# A three-helix minibinder against a rhamnogalacturonan lyase domain-containing protein

We began with a 75-residue minibinder that rested its three helices against the strands and loops of its target, a rhamnogalacturonan lyase domain-containing protein from Bacteroidota. Every structure and outcome here was computed from modelled interfaces, and none was measured.

The target: MKKIIFLAFAAFIINGFISRDNYKSGIFGSIEPADGAKKVWALSGNDSFSAVPVMGKFSIETKPGTWRISVEAVEPGKNVTVDNILVQENQFTDAGVIKLPQSR

The starting binder: SPAAAMAAIAAVVAAAQKKQGNNNKQQQQQELEKKIIRIVRKLKKKGLLSPNVIRFARHFLDDEDLKEEFLEIVQ

A model of the two together, with the target as the first chain:
Amino acid sequence: MKKIIFLAFAAFIINGFISRDNYKSGIFGSIEPADGAKKVWALSGNDSFSAVPVMGKFSIETKPGTWRISVEAVEPGKNVTVDNILVQENQFTDAGVIKLPQSR
Amino acid sequence: SPAAAMAAIAAVVAAAQKKQGNNNKQQQQQELEKKIIRIVRKLKKKGLLSPNVIRFARHFLDDEDLKEEFLEIVQ
């Protein structure tokens, strides 16, 4: 009815109402060894999200789609990736246990 | 709603992930797990415990007494 209210709503949307209301989708899993990762990334196209594991356990809020998990290892450990993690709307996908390679 | 149920547990986990202090690591984990249990009880009462929510919540439980309490709530 009133154009002023519509413009305010549209400006609210356009001004990067990027904060998802409730982080409805994502990925969770475990890192072994529990202290081996400093950060875990979820990557898909131009999108990236991350979390710092707590006692080797993590949860990353994402959009639905297909994601790559990239584990940023604590030096001198080597980073690990896990491809093809499908995330469905309103669900958190279990990526399982991500084992970091042991040096020697 | 199902989205709100998952988001509630995810928010508590996200808050714990932002705390990086190493002191009292076991105590901080216990506090997280107790918050998870509290949320799971509320979700049970609202009929919002789905298999995915249960699996997600269980993932972050480590304490044996709290795991037992969790099982009582969900079954």

On helix 1, Met6 and Ala10 lay against the target's Phe92, while Gln17 hydrogen-bonded to the backbone of its Ser59. On helix 2, Gln29 met the target's Met55. Helix 3 laid Phe56, His59 and Phe60 across the target's strands. Each mutant was built on the best design so far, the baseline, and compared with it.

## F56W/F60L

Consider F56W/F60L: relative to the baseline, predicted affinity fell sharply. The binder's Phe56 had sat against target Phe28 and Phe92, and its Phe60 along target Lys57, Phe58 and Ser59. With one ring enlarged and the other removed, the binder could not be placed reliably. Either swap might have spoiled the fit.

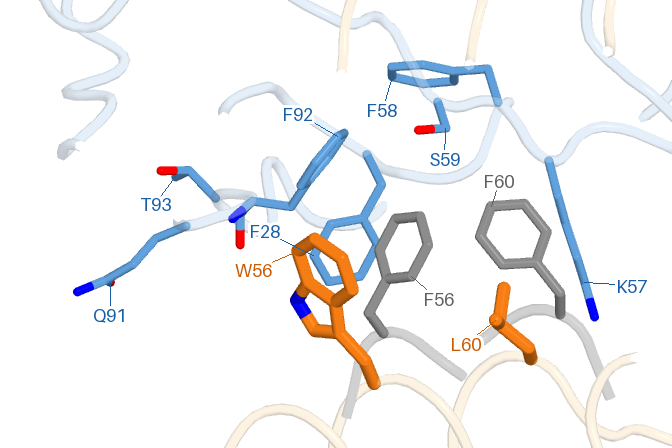
F56W/F60L laid onto the earlier pose near target Phe28, Lys57 and Phe92, with old side chains gray, new ones orange and target residues blue. Dashes in these pictures mark polar contacts in a single prediction; the text goes by what most predictions agree on, which may be fewer bonds.

## A10R

As far as predicted binding went, A10R was very detrimental. Ala10, on helix 1, had tucked its methyl group against the target's Phe92, and the mutant found no dependable position. A long, charged arginine probably could not fit where the helix came so close to that ring.

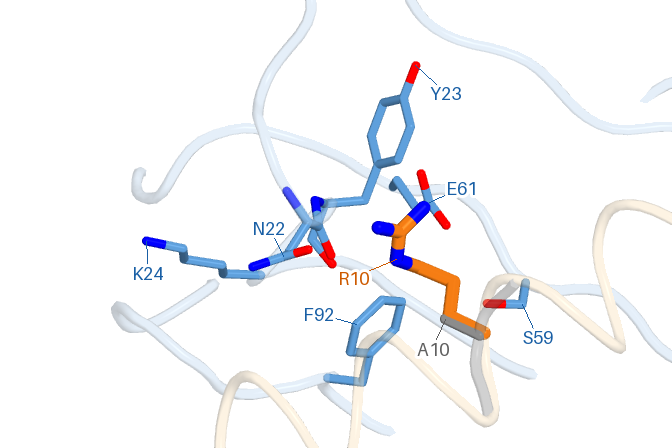
A10R laid onto the earlier pose, near target Tyr23, Lys24 and Phe92.

## K25E/L61K

We assessed K25E/L61K, and it was predicted to underperform the baseline badly. Lys25, on helix 2, had no lasting target contact, and Leu61, in a binder loop, only grazed target Lys57. The mutant's placement was uncertain. Repulsion between the new lysine and Lys57 was conceivable, but such faint contacts explained little.

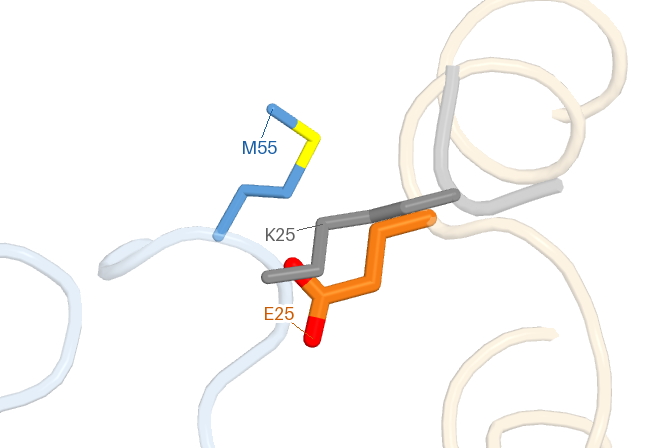
K25E laid onto the earlier pose, near target Met55.

## A10R/F60V

When A10R/F60V was modelled, the complex was greatly destabilized, and no clear binding arrangement emerged. Arginine again replaced the alanine beside target Phe92, while valine shortened the side chain covering target Lys57 through Ser59. Since A10R had been so costly alone, we learned little about valine.

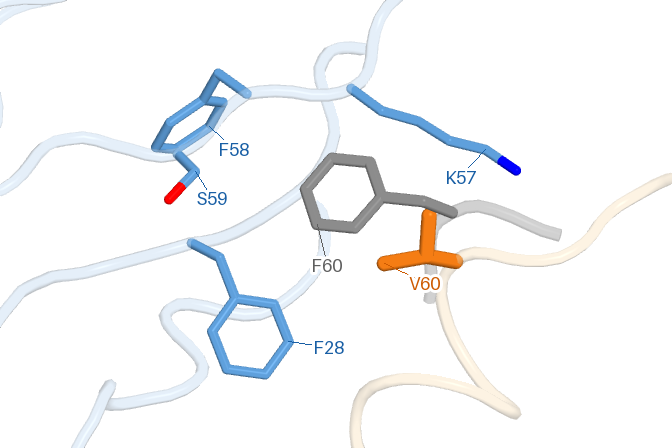
F60V laid onto the earlier pose, near target Lys57, Phe58 and Ser59.

## F56W

Predicted engagement of the target by the F56W mutant waned severely. Even with the binder's Phe60 intact, tryptophan left it without a reliable position. The space by target Phe28 and Phe92 had accepted a phenyl ring, so the larger indole was probably too bulky or the wrong shape.

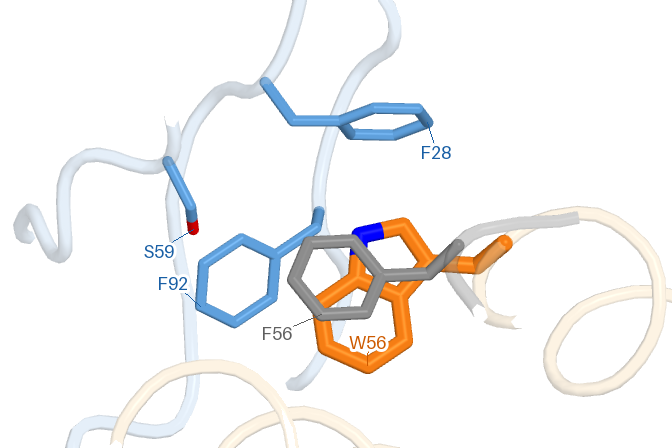
F56W laid onto the earlier pose, near target Phe28 and Phe92.

## L43I/F56I

What L43I/F56I did, basically, was greatly reduce predicted binding. Leu43, on helix 2, had made no regular contact with the target, whereas Phe56 had reached its Phe28 and Phe92. No convincing complex formed. The shorter, β-branched isoleucine may have fitted those rings poorly, though a disturbance within the binder at position 43 was also possible.

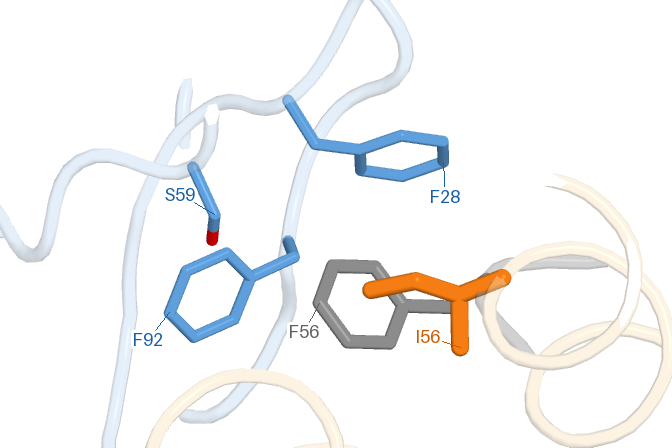
F56I near target Phe28, Ser59 and Phe92.

## I39T/F56I

Consider next I39T/F56I, which lowered predicted affinity far below the baseline. Ile39, on helix 2, had no persistent target contact, although a polar threonine might have loosened the bundle. Isoleucine again replaced the ring facing target Phe28 and Phe92, and the binder's position was again unresolved. The shared swap became the stronger suspect.

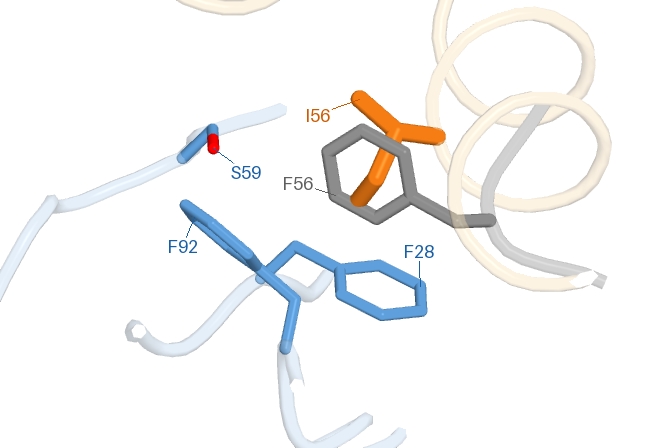
F56I beside target Phe28 and Phe92.

## A16T/H59W

For predicted binding, A16T/H59W was highly detrimental. Ala16, on helix 1, had merely brushed target Val54. His59 had covered target Phe28, Gly29 and Ser30, hydrogen-bonding to the Gly29 backbone and, through its own backbone, to Lys57. The mutant could not be docked with confidence. Tryptophan may have crowded that close polar fit, but it was not tested alone.

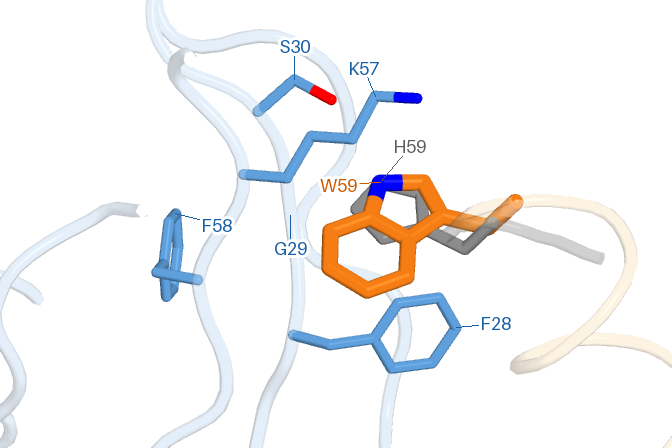
H59W laid onto the earlier pose, near target Phe28, Gly29 and Ser30.

## A7G/H59Y

Assessed against the baseline, A7G/H59Y was predicted to perform far worse, with no trustworthy placement. Ala7 had lightly touched target Asn22 and Tyr23, and glycine could have weakened helix 1. Tyrosine, whose polar group lies farther out than histidine's, may have missed the bond to target Gly29. Either explanation remained open.

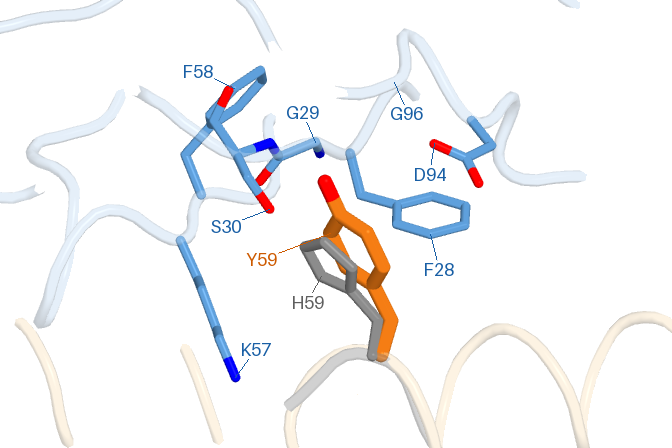
H59Y laid onto the earlier pose, near target Gly29, Ser30 and Lys57.

## K25P/F56M

When K25P/F56M was modelled, the complex was stabilized, and this mutant became the baseline. Pro25 skimmed target Met55, where lysine had made no lasting contact, and Met56 kept the contacts with target Phe28 and Phe92. Elsewhere, the binder's Ala7, Val13 and Phe60 gained contacts with target Lys24, Ser59 and Phe28, respectively.

Flexible methionine may have let the helices settle closer, and proline may have steadied the early part of helix 2. Neither swap could be credited alone.

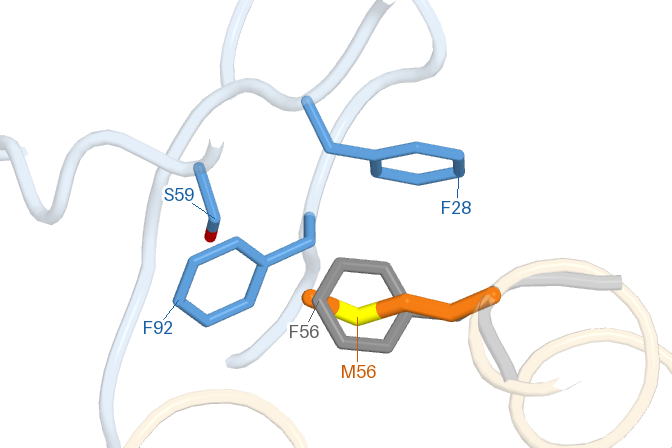
K25P/F56M at position 56, with the old binder laid onto the new pose, near target Phe28 and Phe92.

## K46L

Predicted engagement by the K46L mutant persisted essentially unchanged. Lys46, on helix 2, had leaned on target Ile14, and leucine did not maintain that contact. It apparently contributed little, and the baseline kept its lysine.

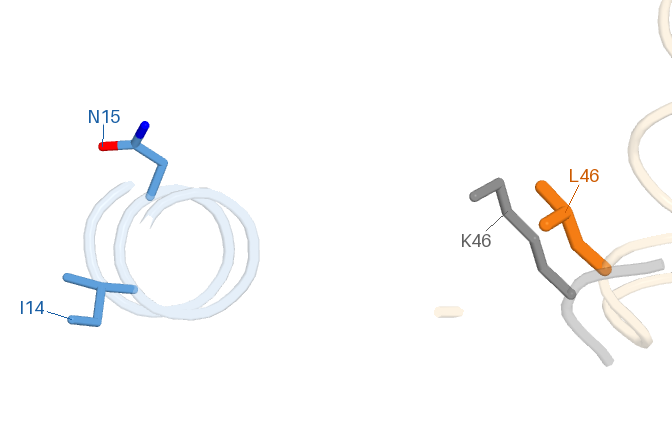
K46L near target Ile14 and Asn15.

## P25K/M56I

What P25K/M56I did was cut predicted binding drastically. It removed the proline near target Met55 and the methionine against target Phe28 and Phe92, leaving no well-defined complex. This sequence was simply the starting binder with F56I, which strengthened the inference that isoleucine did not suit position 56.

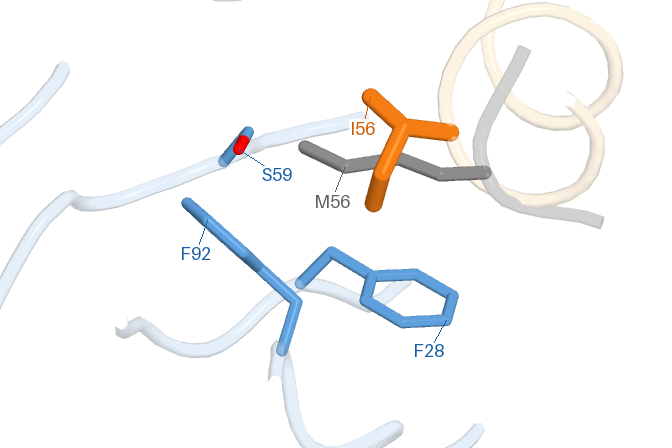
M56I near target Phe28, Ser59 and Phe92.

## A4V/L32V

Now consider A4V/L32V: predicted affinity dropped steeply. Ala4, on helix 1, had only grazed target Ile14, as Leu32, on helix 2, had target Val54. Those slight contacts did not explain why the binder lost its defined position. Valine favors helices less than either original residue, so the fold may have suffered.

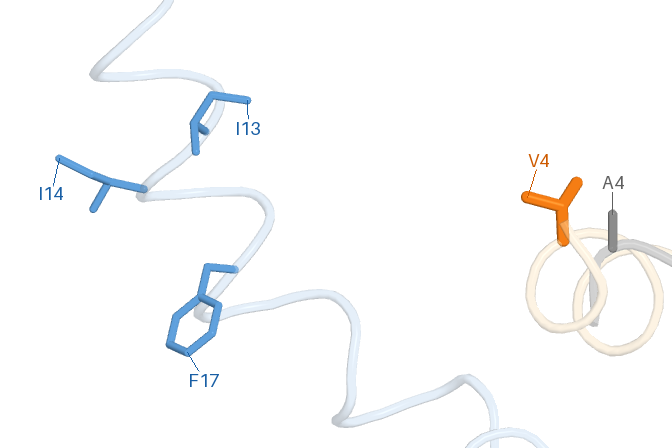
A4V near target Ile13, Ile14 and Phe17.

## Q28V

As far as predicted binding went, Q28V was strongly beneficial, and it joined K25P/F56M in the baseline. Both glutamine and valine at this helix 2 position just brushed target Val54, and the binder's Ala7 actually lost its contact with target Lys24. A compact nonpolar side chain may have suited the neighborhood of Val54, but the contacts did not account for so large a gain.

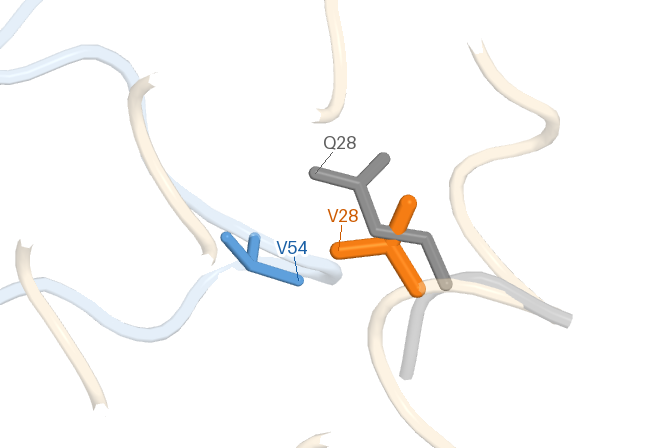
Q28V near target Val54.

## Q17N/M56L

We assessed Q17N/M56L, and the prediction put it far behind the baseline, with no settled placement. Gln17 had rested on target Val54 and hydrogen-bonded to the Ser59 backbone; asparagine, one carbon shorter, may not have reached. Branched leucine might also have fitted target Phe28 and Phe92 less well than methionine. We could not separate the two.

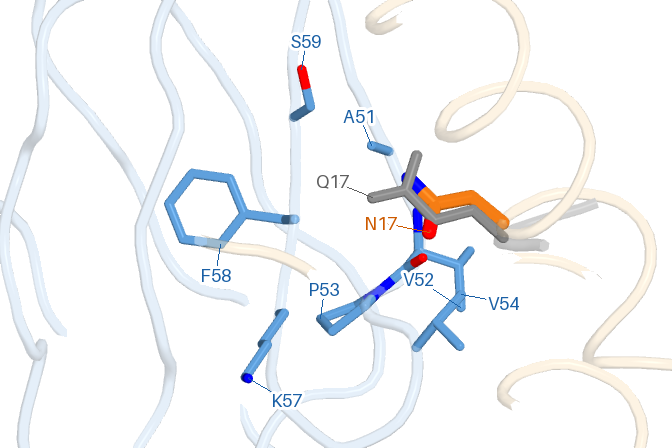
Q17N near target Val54, Phe58 and Ser59.

## I9L/Q20A

When I9L/Q20A was modelled, the complex was destabilized. Both swaps were on helix 1, and position 9 had no regular target contact before or after. Ala20 still met target Val54 but could not make glutamine's hydrogen bond to the Pro53 backbone. That loss was the likelier cause, and new contacts from the binder's Gln17 to target Phe58 and Ser59, and from its Gln26 to target Met55, did not compensate.

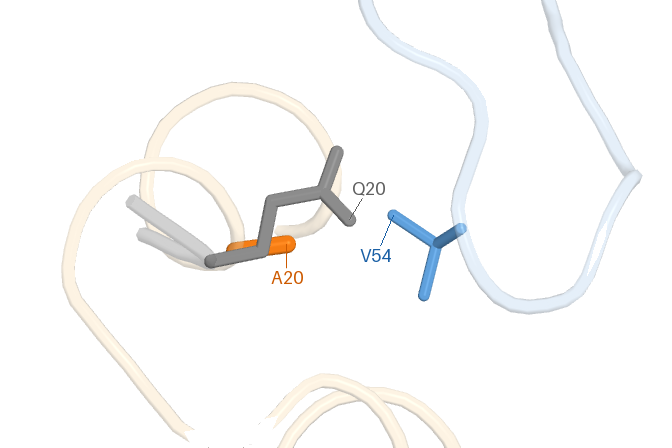
Q20A, with the old binder laid onto the new pose, near target Val54.

## V13I

Predicted engagement by the V13I mutant waned. Val13, on helix 1, had sat firmly against target Ser59, which the larger isoleucine only skimmed. The binder's Ala3 and Ala4 lost target Tyr23, and its Phe60 lost target Phe28. Its Gln17, Gln26 and Asn52 gained contacts, the last a hydrogen bond to the target's Phe92 backbone, but the extra carbon seemed to have nudged the binder into a poorer overall fit.

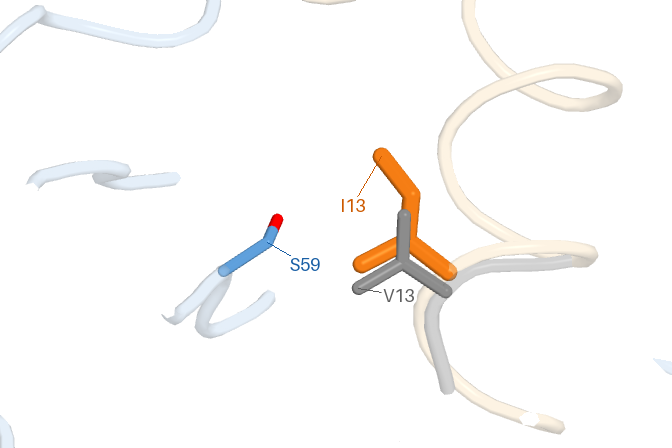
V13I, with the old binder laid onto the new pose, near target Ser59.

## M6L

What M6L did, basically, was leave predicted binding about as it was. Met6, on helix 1, had pressed against target Phe92, whereas leucine lightly touched Asn90, Gln91 and Phe92. The binder's Ala7 regained target Lys24, and its Arg55 formed a salt bridge with target Asp94. Gains and losses may have cancelled, and the baseline kept methionine.

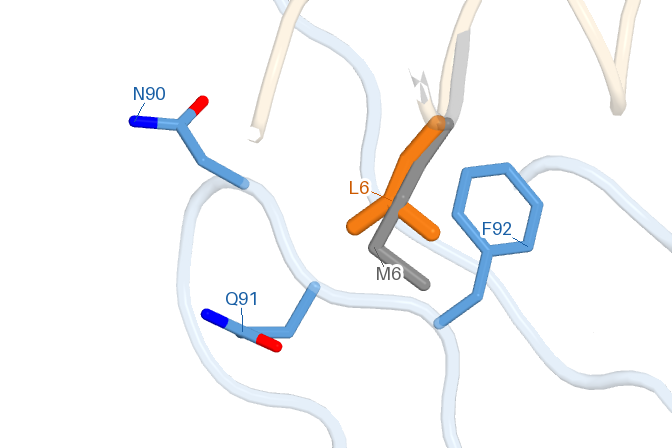
M6L, with the old binder laid onto the new pose, near target Asn90, Gln91 and Phe92.

## What this target wanted from a binder

The best design carried K25P/Q28V/F56M. It had a confidently modelled interface and was predicted to bind far better than the starting binder.

Its sequence: SPAAAMAAIAAVVAAAQKKQGNNNPQQVQQELEKKIIRIVRKLKKKGLLSPNVIRMARHFLDDEDLKEEFLEIVQ

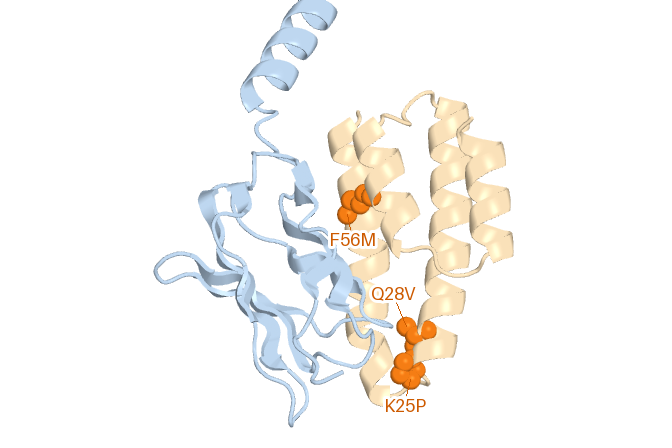
The whole final complex, with the target pale blue, the binder pale orange and side chains that differ from the start shown as orange spheres.

Helix 3 carried the contacts with the target's strands. The predictions favored methionine at position 56, alongside Pro25, against target Phe28 and Phe92; phenylalanine also fitted there. They favored keeping His59, bonded to the target's Gly29 backbone, and Phe60, against target Phe28, Lys57 and Phe58, although neither was replaced alone. Just beyond, the binder's Asp62 formed a salt bridge with target Lys57.

On helix 1, the predictions favored small side chains at close approaches: Ala10 against target Phe92 and Val13 against target Ser59, with Ala3 and Ala4 resting on target Tyr23. Position 6 accepted methionine or leucine. Gln17 and Gln20 offered the reach to hydrogen-bond to the target's backbone at Ser59 and Pro53. On helix 2, Gln29 met target Met55, and valine was strongly favored over glutamine at position 28, near target Val54.

The predictions argued against arginine at position 10, isoleucine at 13, and tryptophan or isoleucine at 56. Less conclusively, they disfavored larger rings at 59 and shorter side chains at 17, 20 and 60. Overall, they favored closely fitting, modestly sized nonpolar side chains, flanked by polar ones that could reach the target's backbone.